An isoleucine on a helix of the bacterial large ribosomal subunit protein uL22 stood out at this binding site, a bulky nonpolar side chain in a stretch rich in alanine. The binder was a nanobody, numbered here sequentially, as is the target. Every structure and every outcome below came from computational prediction, and none was measured.

Target: MQATAKQTDIKMTPRKLRRVINEVRGKAAADAMRMLKFMPYFAARVVEHNLTAAIANAAQKFGGRAEELKITEIFADESVTLKRARPRAQGRMYKRFKRTSHLTIKLTKN

Starting nanobody: EVQLVESGGGVVQPGGSLRLSCVASRIISDFDIIAWYRQTPGNQRDWLATIIGRTRLAYADSVKGRFTVSRDNAKNTVYLQMNSLRPEDTALYYCRDWLNNYWGQGTLVTVSS

Predicted complex (target, then binder):
Amino acid sequence: MQATAKQTDIKMTPRKLRRVINEVRGKAAADAMRMLKFMPYFAARVVEHNLTAAIANAAQKFGGRAEELKITEIFADESVTLKRARPRAQGRMYKRFKRTSHLTIKLTKN
Amino acid sequence: EVQLVESGGGVVQPGGSLRLSCVASRIISDFDIIAWYRQTPGNQRDWLATIIGRTRLAYADSVKGRFTVSRDNAKNTVYLQMNSLRPEDTALYYCRDWLNNYWGQGTLVTVSS
Repeated sequence: MQATAKQTDIKMTPRKLRRVINEVRGKAAADAMRMLKFMPYFAARVVEHNLTAAIANAAQKFGGRAEELKITEIFADESVTLKRARPRAQGRMYKRFKRTSHLTIKLTKN
Repeated sequence: EVQLVESGGGVVQPGGSLRLSCVASRIISDFDIIAWYRQTPGNQRDWLATIIGRTRLAYADSVKGRFTVSRDNAKNTVYLQMNSLRPEDTALYYCRDWLNNYWGQGTLVTVSS
């Protein structure tokens, strides 16, 4: 039994997210939340928010047994958000891309 | 360290309503997970409802539509509003800080005519 939360278009690179992700992968959800609370990084707040959403989804799906949740998958994917193109020099159009991330957390009850 | 104190239990007739309170000893943040359970003698505690932060709510099917969880941040309090009460709702009701695994002492609800 699995519950998932996905957050898209996070204005942070996957590398920054993965530092936090690697610390909490495979942990019980409750332990991960306690660890994240005390991490001083902004990426930790992002992971904490999405883990809270994943726990809420699990509570809806599994009910009160959500307290036995483990983080079985957590990963960041690179994504790109197009910015408006602005003509600047020589008549060329430059599309501007900001690197963003998708964060996926999967919780399993055991 | 957090302590939770339940109150508001009592005796009520079938079809009646009660509001239970769960008061925390410290400020409840948007990342805190507070849940309500109930227990009858000889049985494990049954999950009823969860509130995560301010707005994320989940309910057991047995109470959905009859019970509502809410929170008042100014009072560090989570409420369980129980409507359309039935005799099978008779139990000792607990709130729990899910992340820190702290339980309150419980408040007794008796539904009988």

In the starting model, the target's I55 lay against the binder's I33, I52 and W98. The site extended over neighbouring helical surface and into a loop running from the target's G63 to E67. Each mutant was built on the best design so far, called the parent, and compared with it.

## Mutant 1

For I52->E/L57->T, the computed result was much weaker binding. In the parent, I52 of CDR2 rested on the target's T52, I55 and A56, while L57 only grazed the target's Q60. The mutant had no reliable pose. A carboxylate on that largely nonpolar patch was the likelier cause, although the mutations were not tested separately.

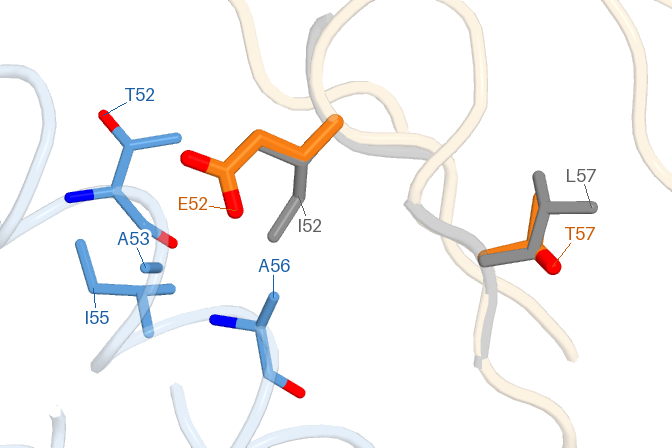
I52->E/L57->T laid onto the parent's pose, with old side chains gray, new ones orange and the target's T52, A53, I55 and A56 blue. These views use one predicted model apiece and draw its polar contacts as dashes; a bond that most other predictions lack is treated as absent in the text.

## Mutant 2

R26->Y/I33->V was predicted to be affinity-neutral, and the parent was kept. Position 26 of CDR1 made no consistent contact as either arginine or tyrosine. Valine, one carbon shorter than I33, lost the packing against the target's I55, apparently at little cost.

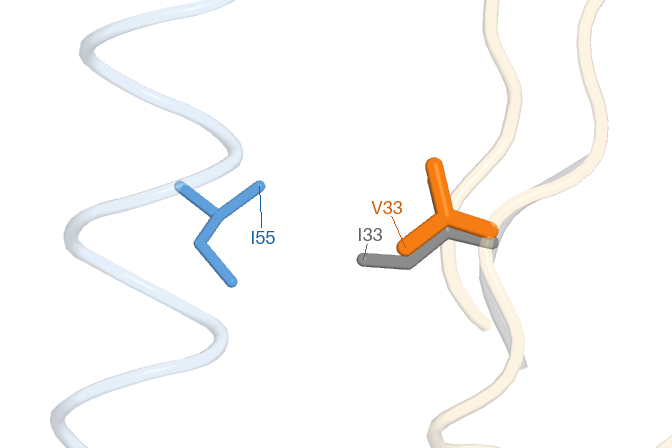
I33->V beside the target's I55.

## Mutant 3

The model suggested that F31->N/I52->S left affinity far lower. The binder's F31, in CDR1, had lain against the target's M33 and E48, and its I52 against the patch around the target's I55. With smaller, polar side chains in both places, no dependable pose emerged. The combined loss of nonpolar surface may have been responsible.

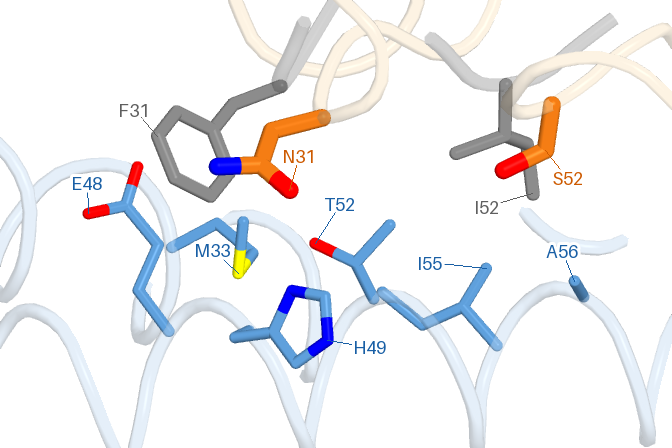
F31->N/I52->S with the target's M33, E48, H49, T52, I55 and A56.

## Mutant 4

Predicted binding with I52->H/L99->Q worsened sharply, and the mutant could not be placed with confidence. In CDR3, L99 had packed against the target's A30 and M33 and formed a backbone hydrogen bond to its R34. Glutamine brought a polar amide to that spot, while histidine put a polar ring where I52 had met the helix. Either could have upset the fit.

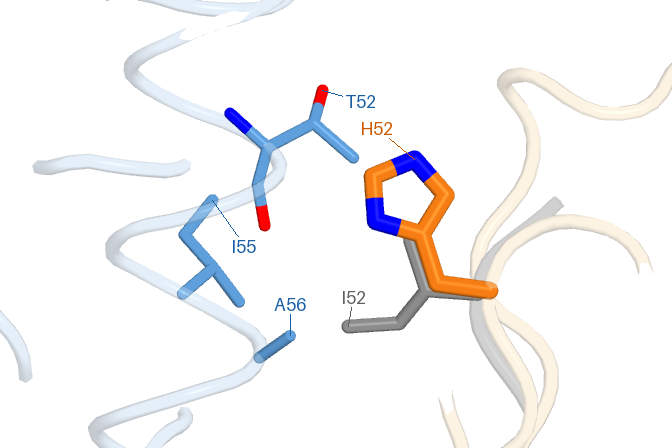
I52->H laid onto the parent's pose, near the target's T52, I55 and A56.

## Mutant 5

The I33->E/L57->N mutant was modelled to bind far worse, with no trustworthy pose. The binder's L57 had only brushed the target, so suspicion fell mainly on position 33. Valine had been tolerated there, but glutamate would have had to shed water beside the target's I55, which could not offset its charge.

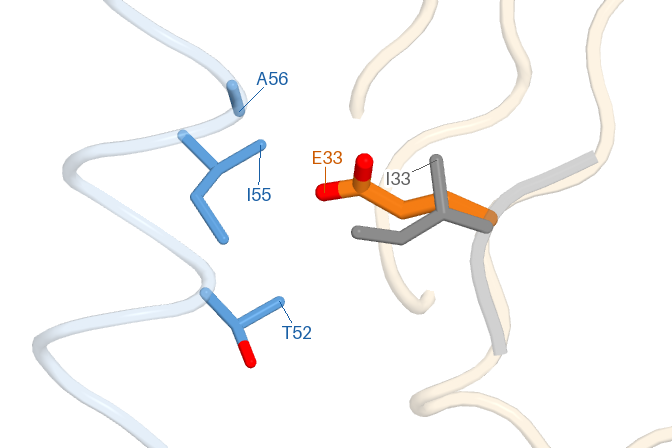
I33->E laid onto the parent's pose, facing the target's T52, I55 and A56.

## Mutant 6

After A58->T/W98->N, the binder showed a large loss in predicted affinity. The indole of W98 in CDR3 had spanned the target's I55, A66 and E67, bridging helix and loop, and A58 in CDR2 had sat against the target's A59 and Q60. Asparagine could hardly cover the same area, and threonine may have crowded the helix. The resulting pose was uncertain.

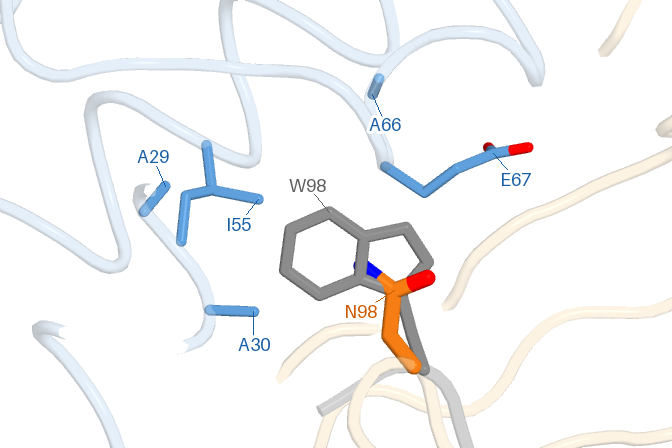
W98->N laid onto the parent's pose, among the target's A29, A30, I55, A66 and E67.

## Mutant 7

For F31->V, computed binding was essentially unaltered, and the parent stayed. Valine kept the packing on the target's E48 but no longer reached its M33. This single mutation indicated that the aromatic ring was dispensable.

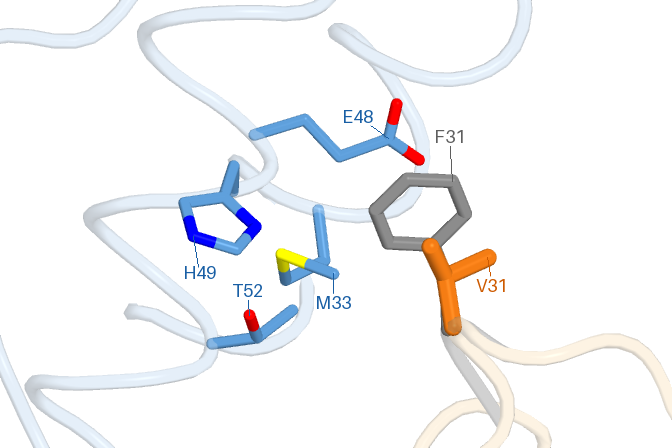
F31->V with the target's M33, E48, H49 and T52.

## Mutant 8

D30->N/A58->Y was predicted to be affinity-reducing and gave no reliable pose. The binder's D30, in CDR1, had no lasting contact to lose. Tyrosine, however, put a large ring where a methyl group had met the target's A59 and Q60, which suggested crowding.

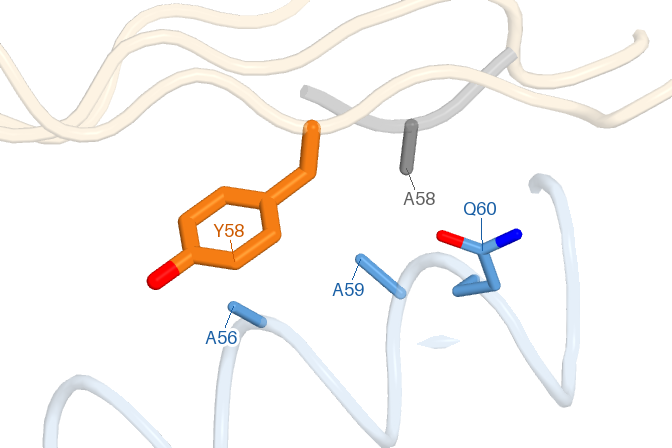
A58->Y beside the target's A56, A59 and Q60.

## Mutant 9

In the prediction, W98->L/L99->W left affinity much lower, and the placement became doubtful. The swap preserved the composition of CDR3, but it took the indole away from the target's I55 and loop and moved it to the leucine's place by the target's A30 and M33. Shape, and not hydrophobicity alone, seemed to matter.

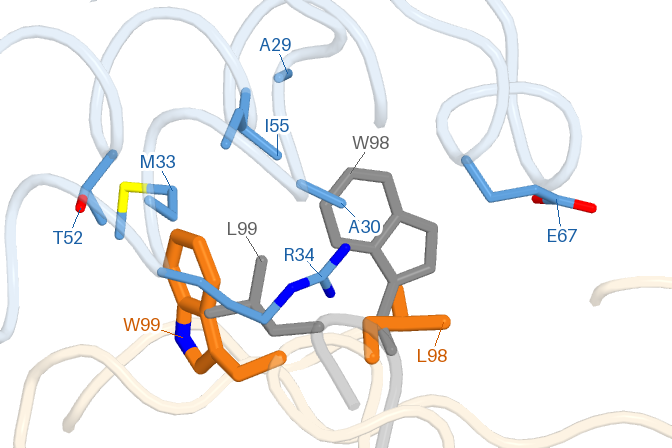
W98->L/L99->W laid onto the parent's pose, with the target's A30, M33, R34, I55 and E67.

## Mutant 10

Modelled binding with R26->L/L57->I held, and the parent was retained. The binder's position 26 again lacked any regular contact, and isoleucine at 57 skimmed the target's Q60 just as leucine had. Both positions appeared peripheral.

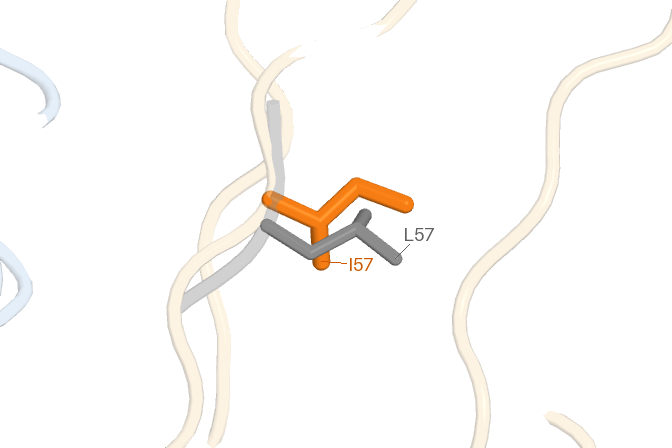
L57->I, with no target residue close enough to be drawn.

## Mutant 11

The A58->Y mutant was predicted to bind worse. It lacked a dependable pose, as mutant 8 had, so the tyrosine sufficed to cause a loss without D30->N. The binder probably approached the target's A59 and Q60 too closely here to admit a ring.

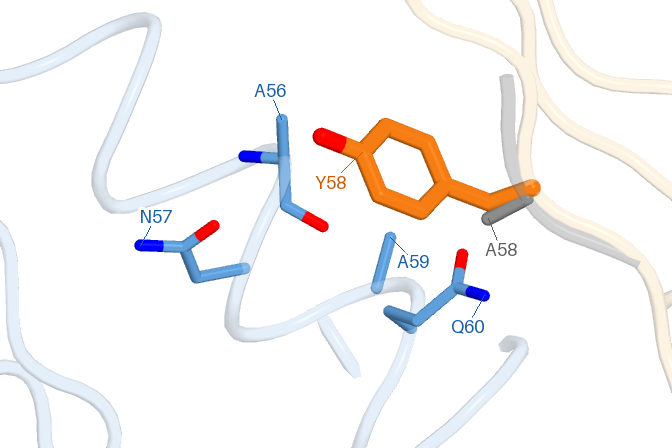
A58->Y laid onto the parent's pose, against the target's A56, N57, A59 and Q60.

## Mutant 12

After R56->G/L99->E, expected affinity fell below the parent's, and no firm pose was found. In CDR2, R56 had packed on the target's A53 and A56, presumably through its aliphatic stem. Glycine removed that side chain, while glutamate brought a charge to the target's nonpolar A30 and M33. Their shares of the loss could not be separated.

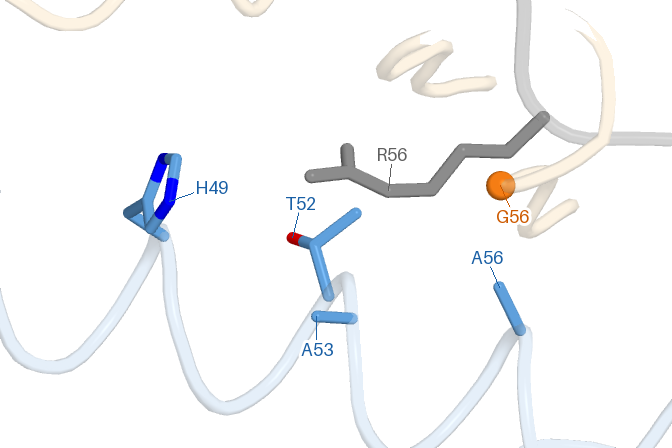
R56->G near the target's H49, T52, A53 and A56.

## Mutant 13

For F31->N/L99->Q, the computation gave much weaker binding and no convincing pose. Both original side chains had touched the target's M33, and both became amides. Valine at 31 had given up that contact harmlessly, so the damage more plausibly came from losing L99 or from a poor fit of the asparagine itself.

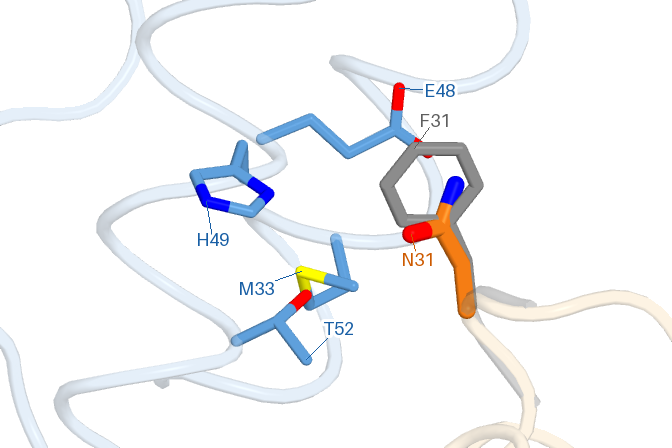
F31->N laid onto the parent's pose, with the target's M33, E48, H49 and T52.

## Mutant 14

R56->L/A58->P was computed to be affinity-reducing, with an uncertain pose. Leucine might have suited the target's A53 and A56, where the arginine had lain. Proline, however, removed a backbone NH and constrained the binder's chain opposite the target's A59 and Q60. A distorted CDR2 was one possible explanation.

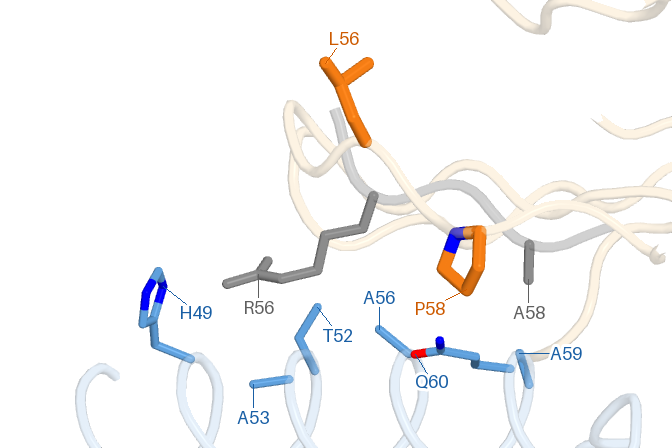
R56->L/A58->P along the target's A53, A56, A59 and Q60.

## Mutant 15

It appeared from the model that I52->P/L99->D left affinity far lower. No secure pose remained. Proline may have bent CDR2 where I52 had met the target's T52, I55 and A56, and aspartate placed a charge where L99 had covered the target's A30 and M33. Every replacement of L99 had now accompanied a predicted loss, though always alongside another mutation.

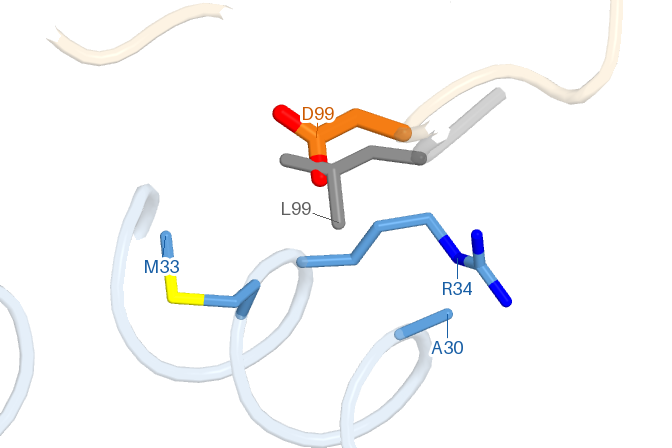
L99->D laid onto the parent's pose, beside the target's A30, M33 and R34.

## Mutant 16

Predicted binding with I52->A/R96->H improved greatly, and this mutant became the parent. Of the target residues that I52 had touched, alanine kept only A56. In CDR3, histidine gave up the salt bridge between R96 and the target's E67 and made no persistent contact of its own.

New packing appeared elsewhere: the binder's F31 reached the target's H49, its I33 the target's T52, and its T50 the target's A59. A small nonpolar residue at 52 may have let the binder settle closer to the helix. Serine, also small but polar, had brought no such benefit when paired with F31->N. Neither of the new mutations was tested alone, so the credit belonged to the pair.

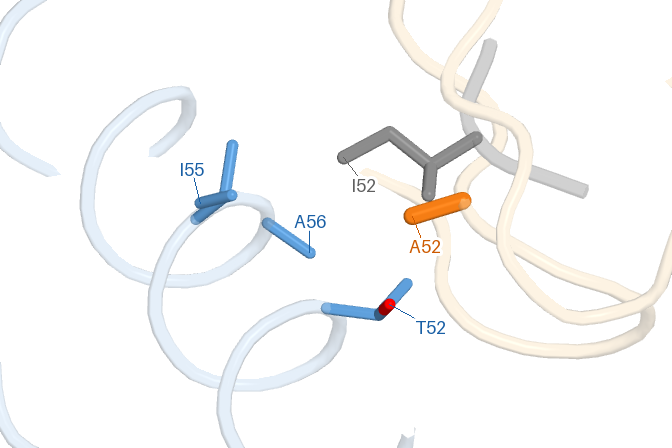
I52->A with the target's T52, I55 and A56.

## Mutant 17

The F31->T mutant, built on I52->A/R96->H, was predicted to bind better and became the new parent. The phenylalanine had packed on the target's R45, E48 and H49. Threonine lost the contact with R45, kept the rest and formed hydrogen bonds to the target's K37 and E48. The binder's L99 also gained packing on the target's K37.

Threonine resembles valine in shape but carries a hydroxyl, which probably suited this charged part of the site. Valine and asparagine had been tried on the earlier parent, however, so those comparisons were indirect.

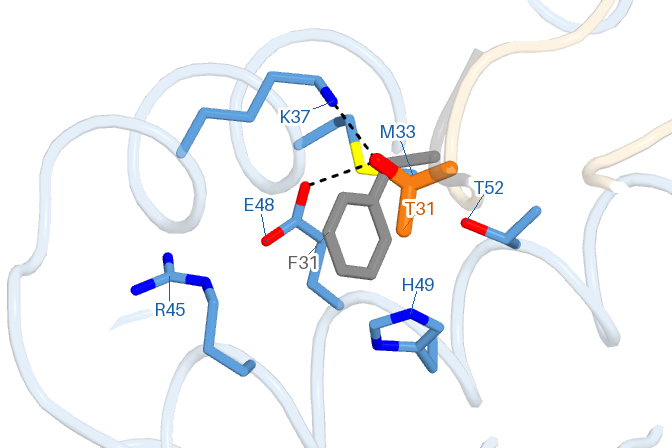
F31->T among the target's M33, K37, R45, E48, H49 and T52.

## What the predictions favored

The best design carried F31->T/I52->A/R96->H. Its modelled interface was confident, and its predicted binding was far better than that of the starting nanobody.

Final nanobody: EVQLVESGGGVVQPGGSLRLSCVASRIISDTDIIAWYRQTPGNQRDWLATIAGRTRLAYADSVKGRFTVSRDNAKNTVYLQMNSLRPEDTALYYCHDWLNNYWGQGTLVTVSS

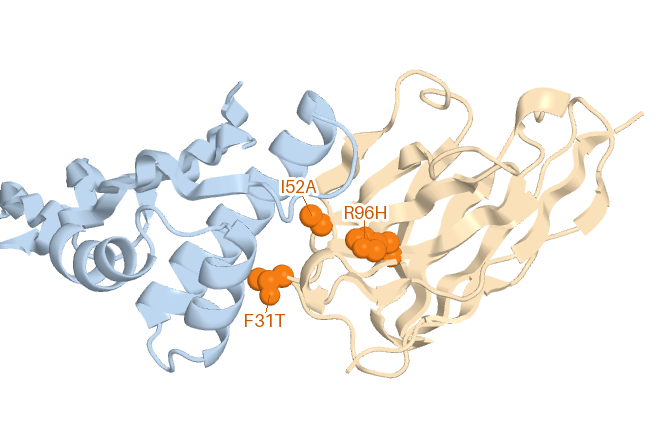
The final complex, with the target pale blue, the binder pale orange and the side chains that differ from the start as orange spheres.

The predictions favored keeping the nonpolar CDR3 pair. The binder's W98 covered the target's A29, A30, I55, A66 and E67, and its L99 lay on the target's A30, M33, R34 and K37, with a backbone hydrogen bond to R34. The binder's framework residues Y37, W47 and W103 met the target's loop between G63 and R65, though they were never varied.

Along the helix, the models preferred an aliphatic residue at binder position 33, R56 left in place, and alanines at 52 and 58, the former together with H96. At binder position 31 they favored a compact hydroxyl side chain able to reach the target's K37 and E48. The binder's positions 26 and 57 tolerated change, and the salt bridge to the target's E67 was expendable.

The clearest thing to avoid was bulk at binder position 58. On the evidence of paired mutations, the predictions also disfavored charged or polar residues at 33, 52, 98 and 99, proline at 52 or 58, and exchanging the tryptophan and leucine of CDR3.